# Fitting a nanobody to a loop and helices of holo-[acyl-carrier-protein] synthase

A loop made largely of glycine, alanine and proline offers a binder little side-chain surface to grip. This site on holo-[acyl-carrier-protein] synthase from Actinomycetes sets such a loop beside helices that mix charged and hydrophobic residues, so a binder must deal with exposed backbone, charges and nonpolar surface in one small area.

Target sequence: MSTFPTATPAPGPDHDFGGRAFPPRDDGTVVGVGIDVVGIARLTEMLERTPALLERLLTPSERALSAASRAARVAAKEAVGKALGAPGDFSWQDVTVERTGVRRPYLRLRGATLRAAEQQGVAHLHLSLSHDGDIATAIVVAERGRP

Starting nanobody: QVQLVESGGGPVEAGGSLRLSCAASGRTSDIYAMAWFRQAPGKEREFLSVLNLQYGSTSIADSVKGRFTMSRDPAKITVYLQMNGLKPEDTAVYYCAALKRGASLLVDLTSTYADWGQGTQVTVSS

A model of the two together, with the target as the first chain:
């Protein structure tokens, strides 16, 4: 498939590109995908300016972590919310990032956020975290169970 | 750039009802959620409700829960605020705001929203 537009069209929607589209689906195995980016210095400044945000955004085990690790946790929680369709039944305190014995991160949910995930058919949550320089990132994939 | 236009405000008697509308136009594909705030004279803007445009899920402030309901037009990027049992203390300018994809989910903070409408006045007489 290759169709070149005539000389007349200005850049815009690519009507003649062809190929195969992969639109969002409600009937596949993925319930949702969330991604988030957090500025580490910016979050640190927010927490200094408004100390109550520390207890709002982070669960107890997360609060003593380094600035980069706290930012990654905030990114992970926001990615969870986005994957599950927040705003709605989402709470920052319902989500904790934990690590296996070999230091791989994973998610633990509780409360209303867990129930929202279950109501959408989520059977698995996949998490990847990264940070570099002043930026922390997280991606979450919510996968439904087999029918 | 997103443009937000509120409508439906005006005078109303105590105990009455109003339905506010907010229509979004422009680069609406970037909008993840839409929210309602209000600002009474001499006070800061107060969060009322937010709605996720894809899922239709909402979060409503405790101060108006049971009286205010947020909804959307499924055919348009338009949200509504149904206000029942209005009281004189509901008198305020009501603002619509848009939450961009990638923005923080601290949805009750005004700083979280980059796009705002100009507001519509609601005046509740006793």
């Amino acid at each position: 498939m290759s169709t070149f537009p005539t000389a007349t069209p200005a850049p815009g929607p690519d009507h003649d590109f062809g190929g195969r589209a992969f639109p969002p689906r409600d009937d596949g195995t993925v319930v949702g995908v969330g991604i988030d980016v957090v500025g580490i210095a910016r979050l640190t400044e927010m927490l200094e300016r408004t100390p109550a945000l520390l207890e709002r955004l982070l669960t107890p085990s997360e609060r003593a972590l380094s600035a980069a690790s706290r930012a990654a946790r905030v990114a992970a929680k926001e990615a969870v919310g986005k994957a599950l369709g927040a705003p709605g039944d989402f709470s920052w305190q319902d989500v904790t990032v934990e690590r296996t014995g070999v230091r791989r991160p994973y998610l633990r949910l509780r409360g209303a956020t867990l129930r929202a995930a279950e109501q959408q058919g989520v059977a698995h949550l996949h998490l990847s975290l990264s940070h570099d320089g002043d930026i922390a990132t997280a991606i979450v994939v919510a996968e439904r169970g087999r029918p | 750039q997103v443009q937000l236009v509120e409508s439906g405000g005006g005078p109303v008697e105590a105990g009455g009802s109003l339905r506010l509308s907010c229509a979004a136009s422009g680069r609406t594909s970037d909008i993840y959620a839409m929210a309602w705030f209000r600002q009474a004279p001499g006070k800061e803007r107060e969060f009322l409700s937010v709605l996720n445009l894809q899922y239709g899920s909402t979060s409503i402030a405790d101060s108006v829960k049971g009286r205010f309901t947020m909804s959307r037009d499924p055919a348009k990027i338009t949200v509504y605020l149904q206000m029942n049992g209005l009281k004189p203390e509901d008198t305020a300018v009501y603002y619509c705001a848009a939450l961009k994809r990638g923005a923080s989910l601290l949805v009750d903070l005004t700083s979280t929203y980059a796009d705002w409408g100009q507001g519509t006045q609601v005046t509740v007489s006793s």

All structures and effects on binding described here were computed from models of the complex, not measured. Residues are numbered sequentially along each chain, without an antibody numbering scheme. Each mutant was made from the running best, initially the starting nanobody, and compared with it.

## CDR3 and the target helices

The first mutant carried Ser104Asn in the binder's CDR3, where the serine had formed a hydrogen bond with target Glu78. Predicted binding was weaker. The asparagine only grazed Glu78, which suggests that its longer amide side chain could not reproduce the geometry of the hydroxyl.

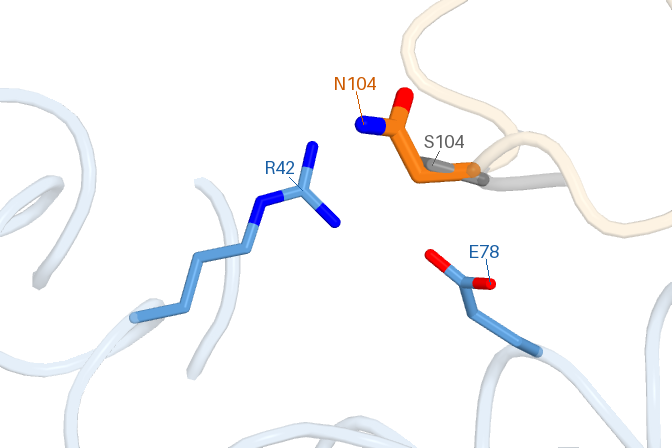
Ser104Asn is shown near target Arg42 and Glu78, with the old side chain in gray, the new one in orange and target residues in blue. In every panel, a dashed line is a polar contact in that particular model; the text counts only contacts that most of the models share.

Leu106Asp replaced a CDR3 leucine that lay against target Arg56, Leu57 and Trp92. This substitution was predicted to diminish binding greatly, and the mutant could not be placed reliably on the target. Although aspartate can pair with arginine, losing the leucine's hydrophobic surface and burying a charge probably cost far more than such a pairing could repay.

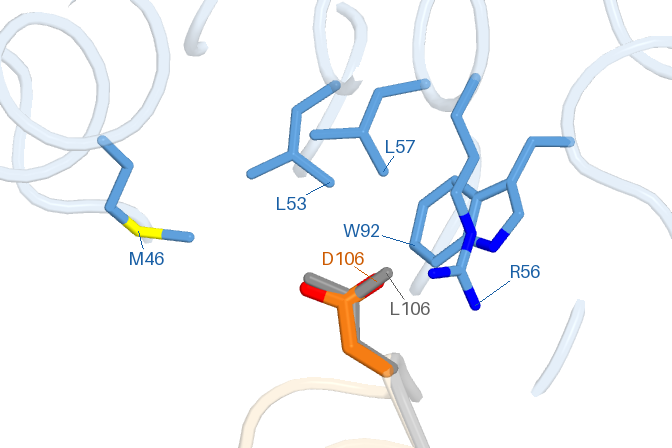
Leu106Asp is laid onto the earlier design's pose, among target Met46, Leu53, Arg56, Leu57 and Trp92.

Asp108Glu lengthened the binder side chain that made a salt bridge with target Arg56. It was predicted to be harmful. No dependable pose emerged, but since the charge was unchanged, the extra reach or flexibility was the likely problem.

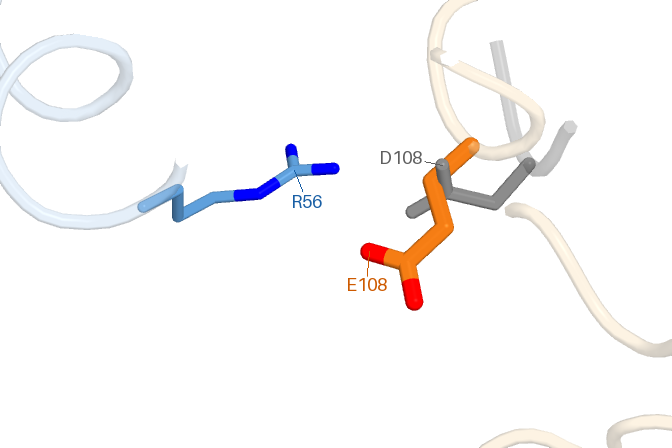
Asp108Glu is shown beside target Arg56.

Gly102Ala added a methyl group at a CDR3 position that had only brushed target Asp36 and Lys82. Predicted binding became much weaker, and the arrangement of the complex was uncertain. Such faint contacts do not explain so large an effect. Glycine may have allowed a backbone conformation or a close approach that alanine could not.

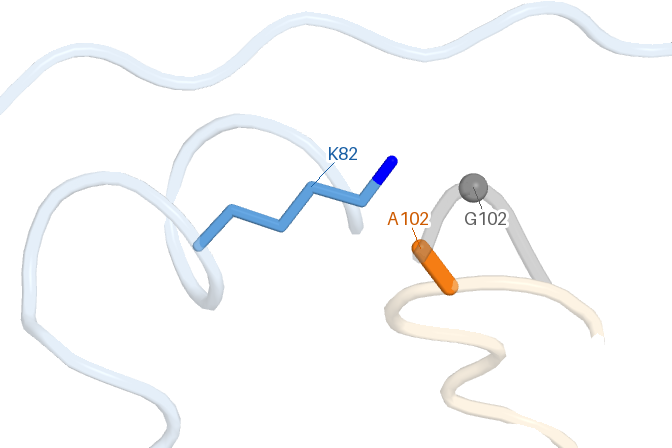
Gly102Ala is shown with target Lys82.

Binder Leu105 rested against target Glu78, Gly81 and Trp92, and its backbone hydrogen-bonded to Glu78. The substitution Leu105Arg was predicted to be very harmful, leaving no trustworthy model of the contacts. Despite the nearby glutamate, this space probably suited a compact hydrophobic group better than a long, charged one.

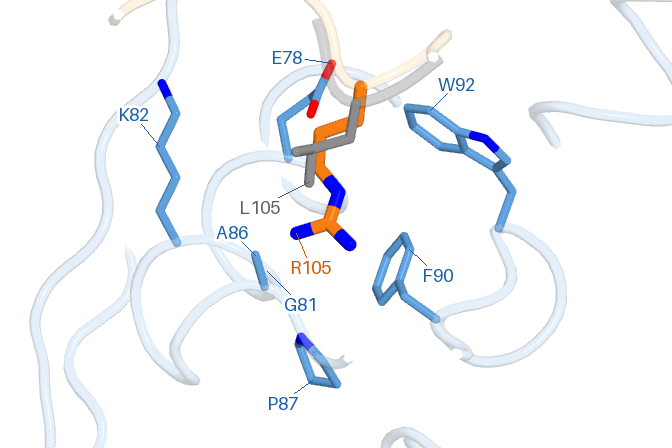
Leu105Arg is shown among target Glu78, Gly81, Lys82, Ala86, Pro87, Phe90 and Trp92.

## Around target Gly85 and Ala86

In CDR2, Asn52Asp altered a binder residue that hydrogen-bonded to the backbone of target Gly85 and Ala86 and also packed against Ala86. The mutant had far weaker predicted binding and no reliable pose. Aspartate has nearly the shape of asparagine but lacks its hydrogen-bond donor, and its negative charge was probably unwelcome near backbone carbonyl oxygens.

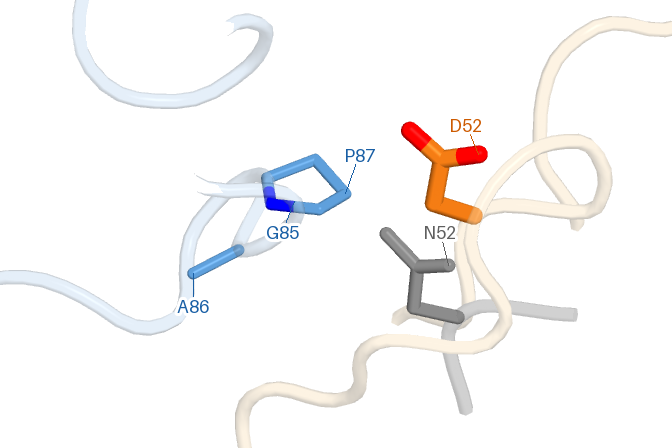
Asn52Asp is shown next to target Gly85, Ala86 and Pro87.

The next mutant, still built on the starting nanobody, combined Tyr55Arg in CDR2 with Val107Phe in CDR3. The tyrosine had leaned on target Gly85, while the valine had scarcely reached target Pro87. Together the substitutions were predicted to boost binding, and this mutant became the running best.

Binder Arg55 kept the Gly85 contact and added hydrogen bonds to the backbone of target Ala83 and Leu84. These residues end a helix, where free carbonyls generally suit a positively charged donor. Binder Phe107 covered target Ala86 and Pro87, and the backbone of binder Leu105 gained a hydrogen bond to target Trp92. Either substitution, or both, could have produced the gain.

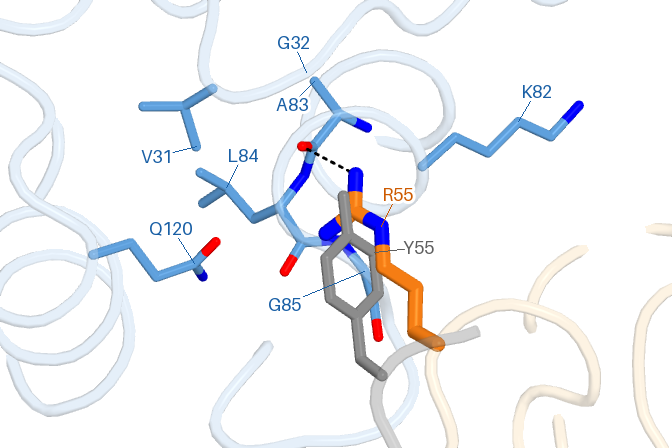
Tyr55Arg is shown with target Val31, Gly32, Lys82 through Gly85, and Gln120.

## CDR3 along the target surface

Ala103Lys put a positive charge on a binder position in marginal contact with target Glu78. Predicted binding was essentially unchanged, and the substitution was not kept. The lysine merely skimmed target Glu78 and Lys82 without forming a salt bridge, probably remaining mostly in solvent. Binder Leu105 gained packing against Lys82 but lost its hydrogen bond to target Trp92.

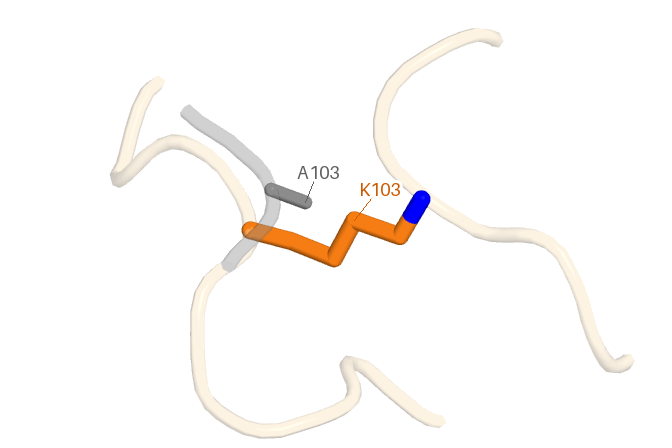
Ala103Lys is shown with no target residue close enough to be drawn.

Lys100Gly removed a binder side chain that had no consistent contact with the target. It was predicted to be harmless but offered no advantage, so the running best stood. Glycine made no lasting contact either, which may explain the tolerance. Binder Leu105 again traded its hydrogen bond to target Trp92 for packing against target Lys82.

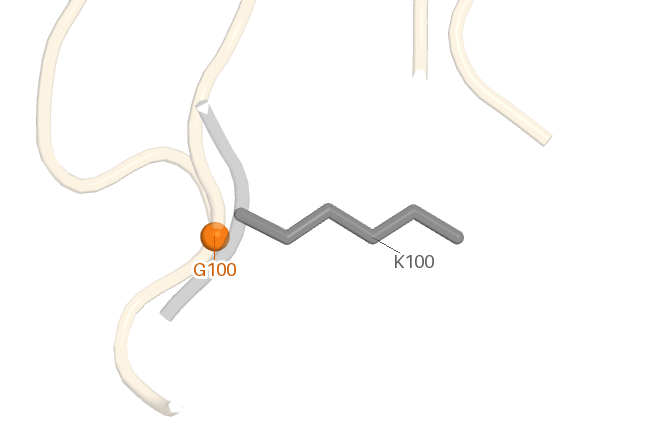
Lys100Gly is shown without target residues, as none lies near enough.

Ser104Ala and Phe107Ile were then made together. The binder's serine had hydrogen-bonded to target Glu78, and its phenylalanine had spanned target Ala86 and Pro87. The pair weakened predicted binding. Ala104 hardly met Glu78, and Ile107 retained only the Pro87 contact, although binder Ala33 also settled against that proline. The missing hydroxyl, the smaller hydrophobic surface or both may have been responsible.

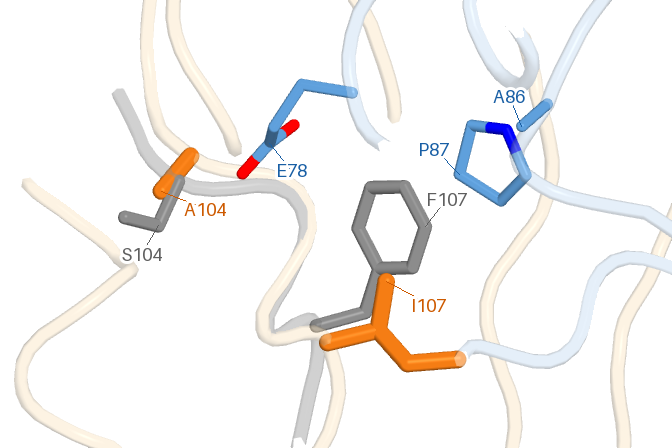
Phe107Ile and Ser104Ala are shown with target Glu78, Ala86 and Pro87.

## The target loop and its flanking helices

Another mutant paired Thr58Ser in CDR2 with Asp108Glu in CDR3. The threonine had lightly touched target Pro87 and Gly88, and the aspartate had been salt-bridged to target Arg56. This combination was predicted to diminish binding. Ser58 made the same light contacts, and this time Glu108 was modelled with the salt bridge intact, but binder Leu105 lost its hydrogen bond to target Trp92. Accommodating the longer acid may have shifted CDR3.

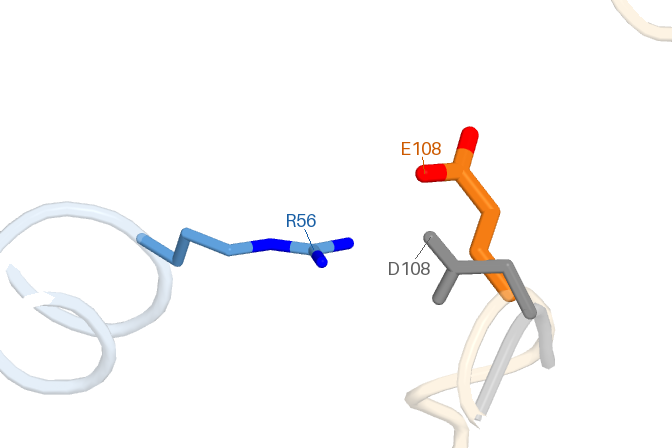
The Asp108Glu substitution of this pair is shown with target Arg56.

In CDR1, Tyr32Asn replaced a binder tyrosine that packed against target Lys82 and hydrogen-bonded to the backbone of target Ala86. The prediction was for weaker binding. Asparagine made only glancing contact with target Ala86 and Pro87, apparently lacking the tyrosine's reach. Hydrogen bonds from binder Arg55 to target Ala83 and from binder Leu105 to target Trp92 also disappeared. New packing, by binder Ala33 on Pro87 and by Leu105 on target Ala86 and Phe90, evidently did not compensate.

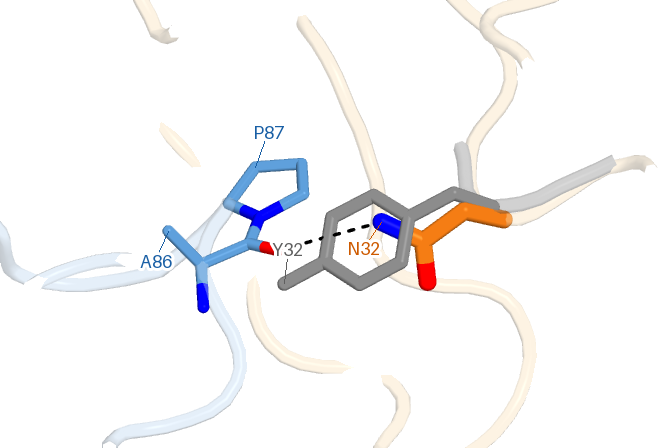
Tyr32Asn is shown near target Ala86 and Pro87, with the old binder laid onto the new pose.

Thr58Ser was next made alone, at the binder position on the fringe of target Pro87 and Gly88. Predicted binding stayed about the same, and threonine was retained. Serine kept the same faint contacts, so the methyl group seemed to matter little. This pointed to Asp108Glu as the harmful member of the earlier pair.

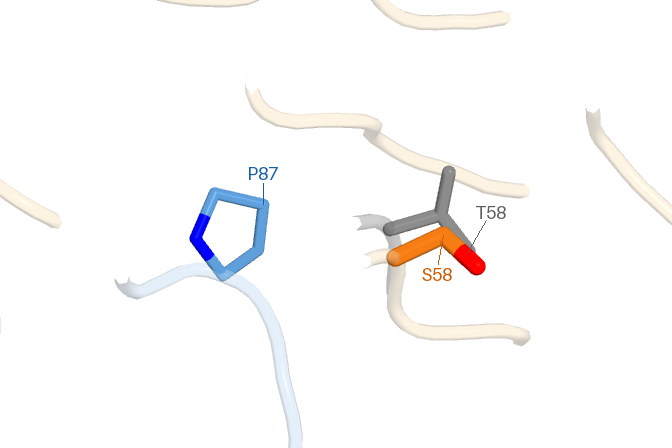
Thr58Ser is shown beside target Pro87.

Arg55Glu was combined with Phe107Val. The binder's arginine had bonded to the backbone of target Ala83 and Leu84 and rested on Gly85, while its phenylalanine had covered target Ala86 and Pro87. The double substitution was predicted to be harmful. Glu55 only brushed Gly85, Val107 had no persistent target contact, and binder Leu105 lost its hydrogen bond to target Trp92. An acid probably suited the helix-end carbonyls poorly, but its effect could not be separated from the loss of the aromatic ring.

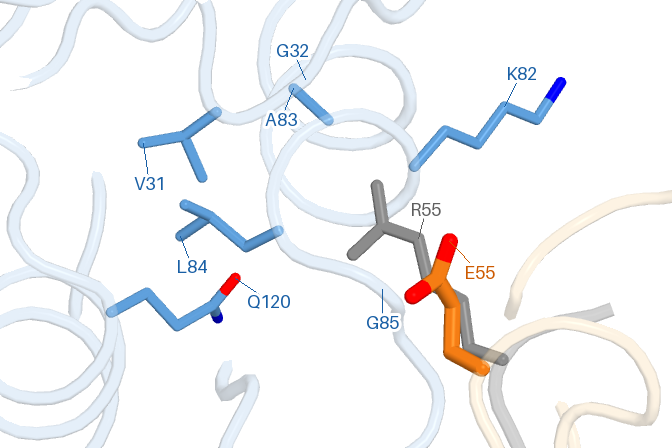
Arg55Glu is shown with target Val31, Gly32, Lys82 through Gly85, and Gln120.

Ser57Leu, in the binder's CDR2, removed a hydroxyl that hydrogen-bonded to the backbone of target Gly85 and Pro87. Predicted binding was stronger, making this mutant the running best. The leucine lay against Gly85, binder Thr58 formed a backbone-to-backbone hydrogen bond with target Gly88, and binder Ser59 packed against Pro87. CDR2 appeared to have settled differently along the loop, more than making up for the serine's lost bonds.

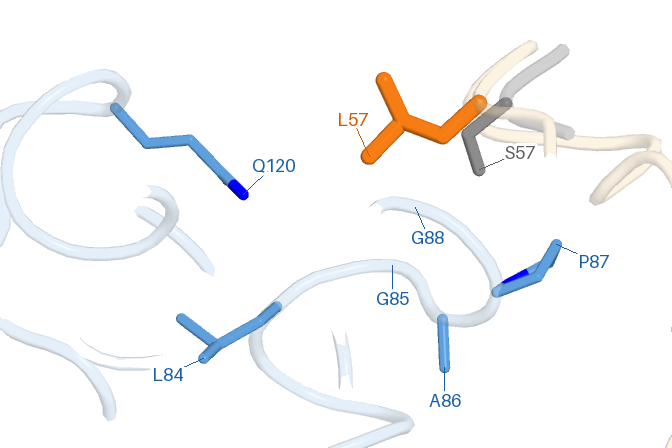
Ser57Leu is shown with target Leu84 through Gly88 and Gln120.

## The whole interface

The best design overall carried Tyr55Arg, Ser57Leu and Val107Phe. Its predicted binding was much stronger than that of the starting nanobody, although confidence in the modelled interface was only moderate.

Final sequence: QVQLVESGGGPVEAGGSLRLSCAASGRTSDIYAMAWFRQAPGKEREFLSVLNLQRGLTSIADSVKGRFTMSRDPAKITVYLQMNGLKPEDTAVYYCAALKRGASLLFDLTSTYADWGQGTQVTVSS

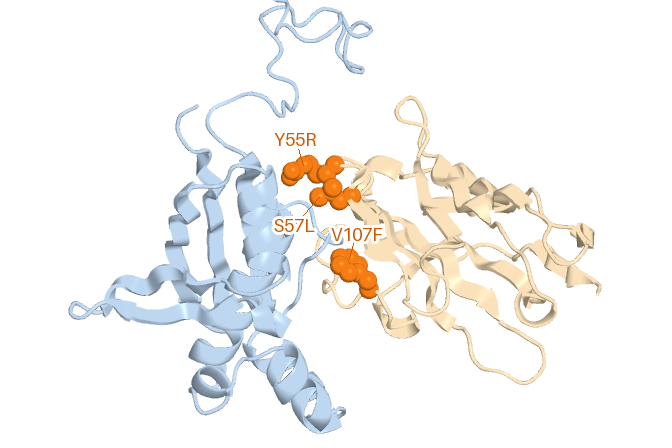
The final complex is shown with the target in pale blue, the binder in pale orange and the side chains that differ from the start as orange spheres.

Against the target helices, the predictions favored leucines at binder positions 105 and 106, packed around target Trp92, and a short acid, binder Asp108, paired with target Arg56. They also favored keeping binder Gly102 and probably Ser104, although the serine's hydrogen bond was not among the final contacts.

Along the target loop, they favored hydrogen-bond donors for the exposed backbone, supplied by binder Tyr32 and Asn52, and nonpolar cover, with binder Leu57 on target Gly85. Binder Arg55 and Phe107 were favored as a pair. In the final model the arginine bonded to target Gln120 and the Ala83 backbone, while the ring covered target Ala86 and Pro87.

Binder positions 58, 100 and 103 tolerated the substitutions tried. The predictions argued against charging either CDR3 leucine position, placing acids next to the target loop's backbone, shortening Tyr32, or enlarging Gly102, Ser104 or Asp108.